# Editing a minibinder against a cupin domain-containing protein

Target, a cupin domain-containing protein: MPSARKETAPVTIDTPAYAARLVELGGFTVAYETIRIQHDAAPFFKGLPDDRCPCPHWGLVVAGQLTLHYSDHDETIEAGETYYAPAGHLPSSLAGTELITFSPTDQINEVNAVLAAN

Starting binder, 92 residues: MIIEIDVEDYILEIELDEDYEDLYVFAWPNETGDSIYVALMDKKTGNYLAVMSVDVDTEKATLYEINGKKVEKDEDFDAEDELGMRYKIRKK

Structure prediction before any mutation:
Amino acid sequence: MPSARKETAPVTIDTPAYAARLVELGGFTVAYETIRIQHDAAPFFKGLPDDRCPCPHWGLVVAGQLTLHYSDHDETIEAGETYYAPAGHLPSSLAGTELITFSPTDQINEVNAVLAAN
Amino acid sequence: MIIEIDVEDYILEIELDEDYEDLYVFAWPNETGDSIYVALMDKKTGNYLAVMSVDVDTEKATLYEINGKKVEKDEDFDAEDELGMRYKIRKK
Repeated sequence: MPSARKETAPVTIDTPAYAARLVELGGFTVAYETIRIQHDAAPFFKGLPDDRCPCPHWGLVVAGQLTLHYSDHDETIEAGETYYAPAGHLPSSLAGTELITFSPTDQINEVNAVLAAN
Repeated sequence: MIIEIDVEDYILEIELDEDYEDLYVFAWPNETGDSIYVALMDKKTGNYLAVMSVDVDTEKATLYEINGKKVEKDEDFDAEDELGMRYKIRKK
């Protein structure tokens, strides 16, 4: 499959706070993410290295704003910007943020298993 | 108090027993379009009094969060008994 679109991608997560539709393209997992309610994400990352995400992400902020929290600094990405998030980040977003995120499938599967257990 | 919210193909009508001066009520559809998420937020603090979903066909409520605390998904939640909240869903 050479392409995907949000509207037809399988719904993988659908909660009041967060929704994601995931499609695998070429060894990468593409996530169409919607943040509905801004909640503290830190508790979900407990148990990962340094309690932060070890999986790299490449992405686009389609709408809203993404902030990546690292141990020593923060980076804020605005709508329309592409970004690279190396290991060691914690995400936060404004309510109404829409993202398209690319992550290596094996690595993101391991992270998602920990997030789901929390 | 009485609130109407336009949620894509539906109008959600909400009646609360009490009149709140500092309340936001938000509603949006879930990803499959068979439920409406509803959040009641205190304007002054930004804290959520309740976060729930309502099935568009049965009007059954499921509670996700109350008074800032997440709960195990409660499919037997009664919004009238727990929140003094009644609601009705009309298809446009």

The binder's strands and one loop initially lay against a target patch running from V11 to R21, plus the loop residues R36 and I37. The patch mixed nonpolar side chains (P16, I37) with charged ones (D14, R21, R36). All structures and binding effects here were computed, not measured. Each round edited the parent, meaning the best design up to then.

## Round 1: E31D

Binder loop residue E31 formed salt bridges with target R21 and R36, packed on V11, D14 and A19, and made backbone hydrogen bonds to D14 and R21. My read on E31D: probably a large loss in affinity.

No reliable pose emerged. Aspartate keeps the charge but is one carbon shorter, so it may have failed to reach both arginines.

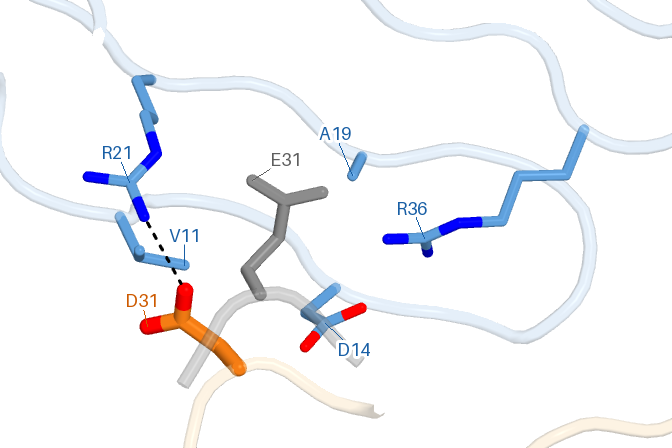
E31D beside target V11, D14, A19, R21 and R36, with the old side chain gray, the new one orange and target residues blue. Here and below, any dashes link polar atoms that lie close in one sampled model; the text follows the consensus of the predictions, so the two can differ.

## Round 2: W28Y

W28, on the binder's third strand, rested on target P16, R36 and I37. After W28Y, the binder was predicted to hold on more tightly than the parent.

The tyrosine packed on R36 and hydrogen-bonded to its backbone. The smaller ring perhaps fitted more easily. Y28 was carried forward.

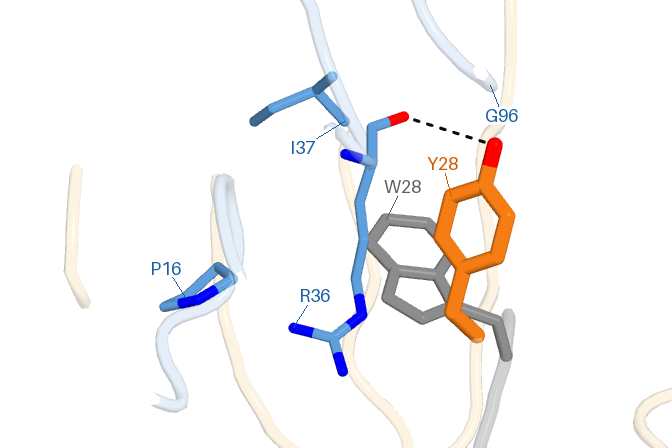
W28Y with target P16, R36 and I37.

## Round 3: K69F

K69, in a binder loop, had no steady target contact. The K69F variant was predicted to perform worse than the parent.

Its placement was uncertain, so contacts could not explain the loss. The lysine stayed.

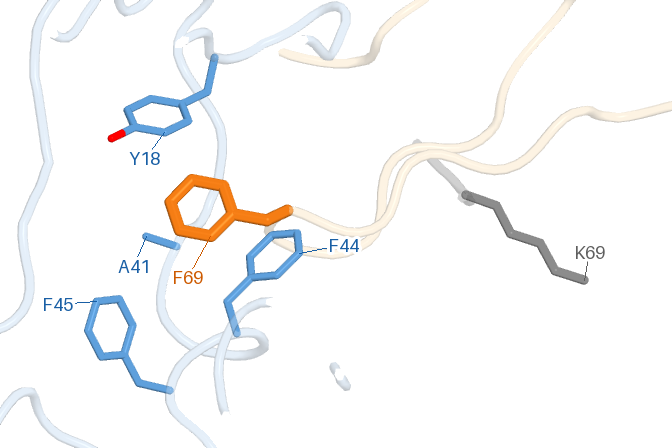
K69F laid onto the parent's pose, near target Y18, A41, F44 and F45.

## Round 4: V71A

V71, on the binder's seventh strand, also lacked a steady contact. No real effect on affinity was expected from V71A.

Alanine likewise stayed clear of the target, which probably explained the tie. The parent was retained.

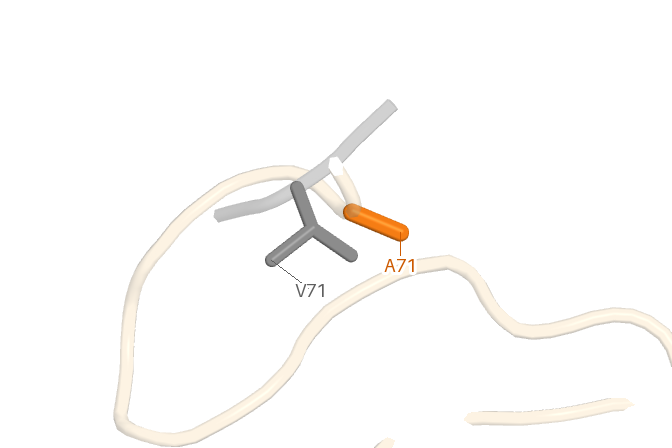
V71A, with no target residue close enough to draw.

## Round 5: F26M, Y28L, E65P

Binder F26 packed on target I37, Y28 engaged R36, and E65 grazed H39. Together, F26M, Y28L and E65P gave a far looser predicted binder than the parent.

The model found no convincing pose. Two rings were lost and proline could have disrupted the sixth strand, but no single edit could be blamed.

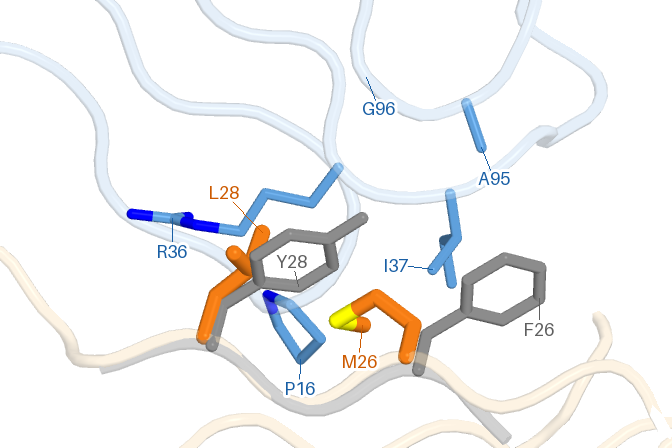
Y28L and F26M laid onto the parent's pose, near target P16, R36 and I37.

## Round 6: A39K

A39, on the binder's fourth strand, sat against target I37. For predicted binding, A39K made the design far inferior to the parent.

No dependable complex resulted. A long, charged lysine probably suited this close nonpolar contact poorly, particularly with target R36 nearby.

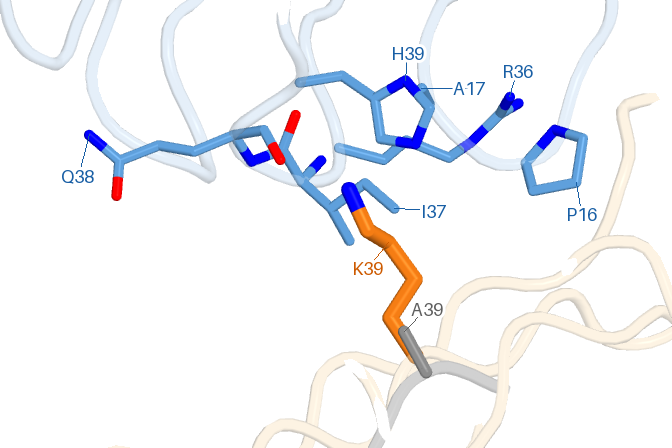
A39K laid onto the parent's pose, near target P16, R36, I37 and H39.

## Round 7: Y28G, E31K, Y37F

Binder Y28 contacted target R36, and E31 bridged R21 and R36. Binder Y37 hydrogen-bonded to D14, including its backbone, and packed on D14, T15, P16 and R36. I read Y28G, E31K and Y37F together as a probable large drop in affinity.

The pose was unresolved. Lysine facing two arginines was one suspect, but the Y28 side chain and Y37 hydroxyl vanished too.

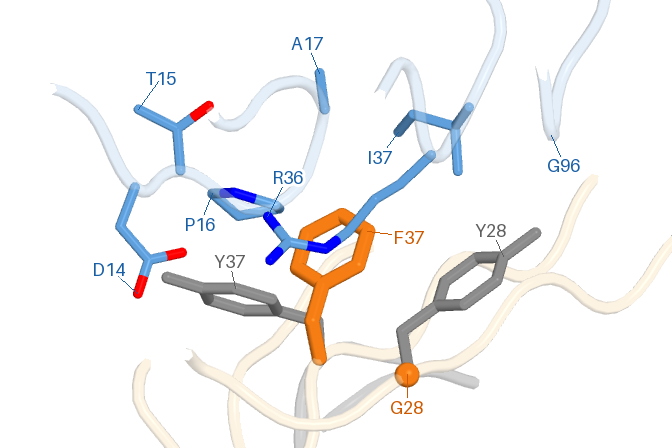
Y37F and Y28G laid onto the parent's pose, near target D14, T15, P16 and R36.

## Round 8: E31A

Binder E31 still paired with target R21 and R36, while lying near the like-charged D14. With E31A, the modelled grip was much looser than the parent's.

No trustworthy pose remained. Any relief from repulsion by D14 apparently mattered less than the lost salt bridges and packing. Alongside E31D, this suggested that both charge and reach counted.

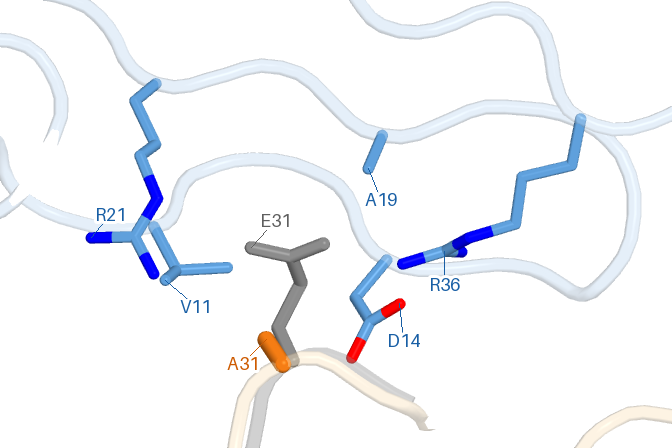
E31A with target V11, D14, A19, R21 and R36.

## Round 9: N30S, K69F, V71A

Binder loop residue N30 brushed target D14 and R36, while K69 and V71 had no steady partners. The variant with N30S, K69F and V71A was predicted to outperform the parent.

The pose shifted. F69 settled against target H39, A41, F44 and F45, A71 met T15, and S30 only skimmed D14. Binder I66 reached A17, K70 reached F44, and Y28 moved its hydrogen bond from the backbone of R36 to that of P16.

Phenylalanine plausibly suited this largely aromatic patch. Yet K69F alone had hurt, V71A alone was neutral and N30S was never tested alone, so the credit belonged to the combination. All three were kept.

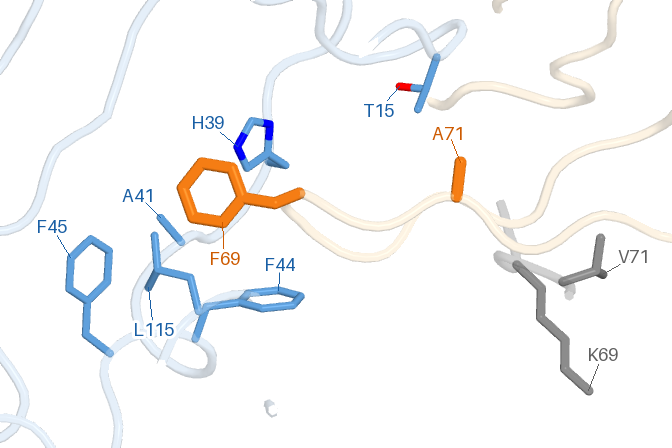
K69F and V71A, with the old binder laid onto the new pose, near target T15, H39, A41, F44 and F45.

## Round 10: Y28V

Binder Y28 now packed on target P16 and R36 and hydrogen-bonded to the P16 backbone. The computed effect of Y28V on affinity was beneficial.

Valine touched only R36, while neighbouring F26 gained packing on R36 and I37. Binder Y37 lost contact with R36, and F69 with A41. The hydrogen bond was apparently dispensable, and a compact, strand-friendly residue may have let F26 settle closer. V28 joined the parent.

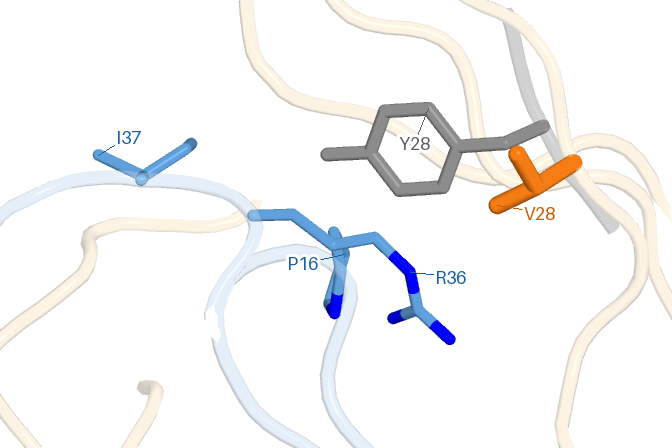
Y28V with target P16, R36 and I37.

## Round 11: G68V

G68, in a binder loop, lightly touched target H39 and F44. G68V produced a much weaker predicted binder than the parent.

Valine packed on Y18, H39 and F44, but binder K70 lost its packing on F44 and A116, and E31 lost its backbone hydrogen bond to R21. The added bulk, or the loss of glycine's flexibility, may have displaced more useful contacts.

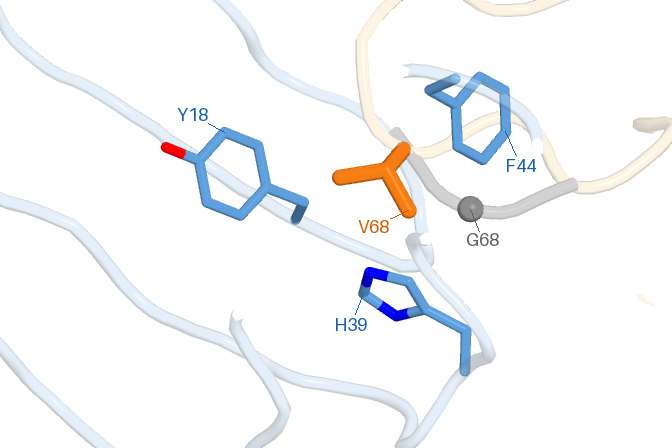
G68V with target Y18, H39 and F44.

## Round 12: Y37F, Y64R, A71D

Binder Y37 hydrogen-bonded to target D14, Y64 lay on P16, and A71 on T15. Y37F, Y64R and A71D presumably left the design far inferior to the parent at binding.

No credible pose was found. Removing the hydroxyl and putting charges at two packing positions could each have contributed.

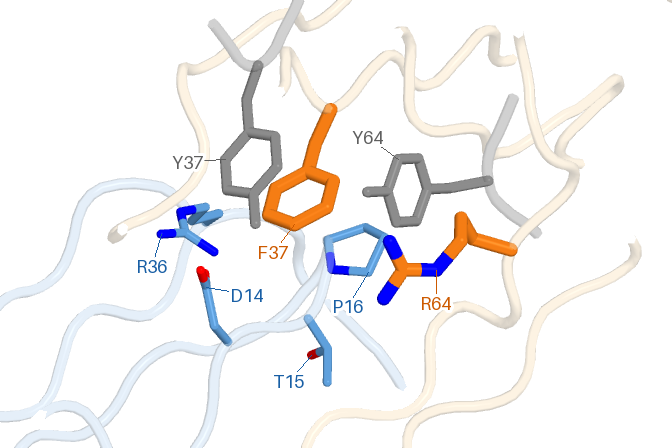
Y37F and Y64R with target D14, T15, P16 and R36.

## Round 13: E31R, Y37N, F69W

Binder E31 held the two target arginines, Y37 bonded to D14, and F69 packed on Y18, H39 and F44. My read on E31R, Y37N and F69W: probably a steep loss in affinity.

The binder could not be placed reliably. Charge reversal at 31 fitted the earlier losses there, though the shorter N37 and bulkier W69 were not tested separately.

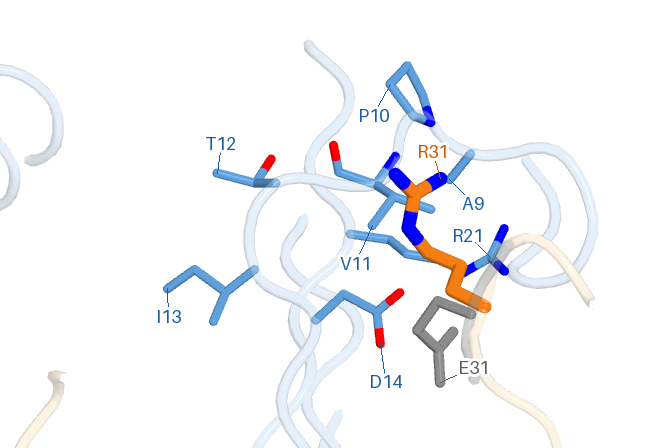
E31R laid onto the parent's pose, near target V11, D14 and R21.

## Round 14: Y37I, V51Y, M52L

Binder Y37 covered target D14 through P16. On the fifth strand, V51 packed on P16 and I37, and M52 grazed P16. After Y37I, V51Y and M52L, the binder was expected to hold far more loosely than the parent.

The pose was again uncertain. Isoleucine lacks tyrosine's hydroxyl, and a ring at 51 may have crowded the interface, but the effects were inseparable.

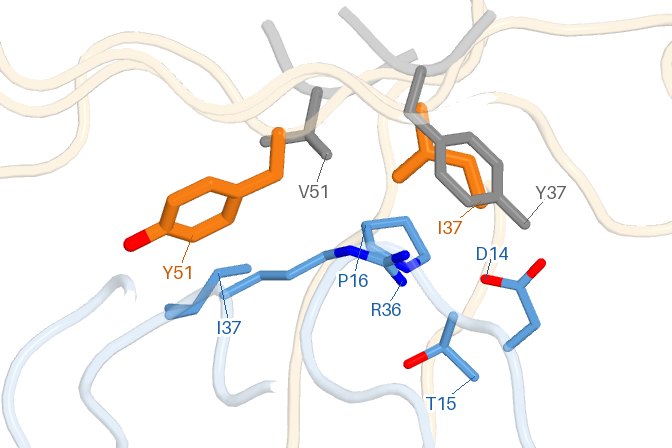
Y37I and V51Y with target D14, T15, P16, R36 and I37.

## Round 15: F26D

F26, on the binder's third strand, packed on target R36 and I37. The F26D variant performed far worse than the parent in the prediction.

Aspartate made no steady contact, even with R36 available. Binder K70 gained a hydrogen bond to the N118 backbone but lost packing on A116. Position 26 seemed to need nonpolar surface more than a complementary charge.

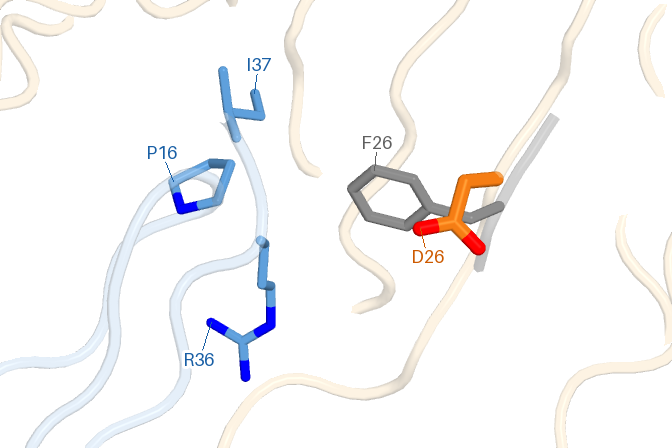
F26D with target P16, R36 and I37.

## Round 16: F26E, A50P, K70F

Binder F26 lay on target R36 and I37, and A50 had no steady contact. K70 packed on F44 and A116 and hydrogen-bonded to the A116 backbone. The predicted effect of F26E, A50P and K70F on affinity was strongly detrimental.

No clear pose emerged. An acid at 26 echoed F26D, but proline in a strand and the loss of lysine's amine were also possible causes.

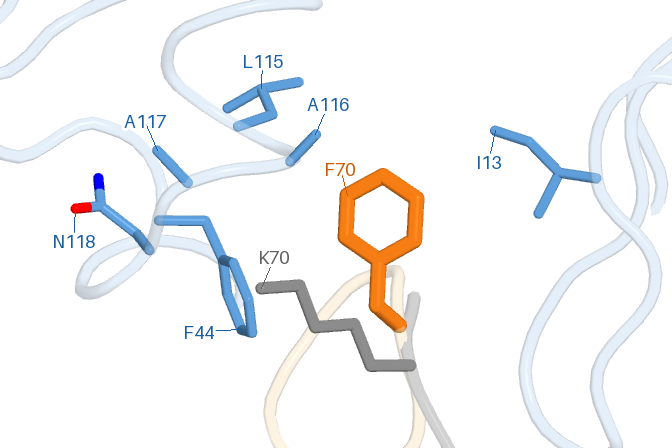
K70F with target F44, L115, A116 and N118.

## What this target wants

The best design came from round 10 and carried W28V, N30S, K69F and V71A. It was predicted to bind far better than the start, with a confidently modelled interface.

Final sequence: MIIEIDVEDYILEIELDEDYEDLYVFAVPSETGDSIYVALMDKKTGNYLAVMSVDVDTEKATLYEINGFKAEKDEDFDAEDELGMRYKIRKK

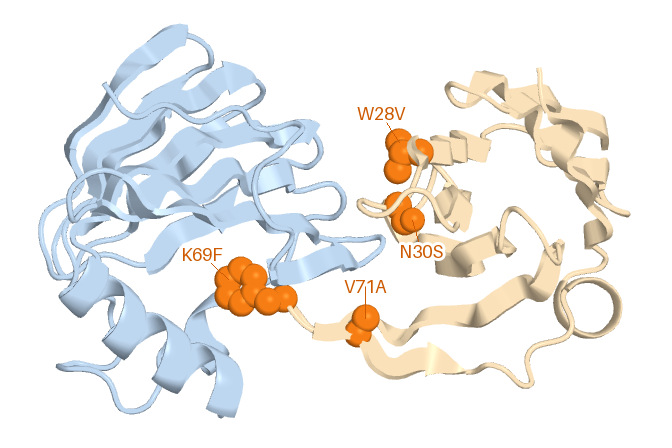
The final complex, with the target pale blue, the binder pale orange and side chains that differ from the start as orange spheres.

The predictions favored glutamate at binder position 31, with the charge and reach to pair with target R21 and R36. They also favored keeping binder Y37 bonded to target D14, although it was only ever replaced alongside other edits.

Around target P16, R36 and I37, the favored binder surface was largely nonpolar: a ring at 26, compact valine at 28 and alanine at 39, supported by Y48, V51 and Y64. Binder F69 covered target Y18, H39 and F44, but was favored only in company with S30 and A71. Beside it, G68 stayed small and K70 reached target F44 and A116.

The predictions argued against shortening or neutralizing E31, placing charge at 26 or 39, and adding bulk at 68. Strand prolines and charge reversal at 31 also looked risky, though they appeared only in combined edits.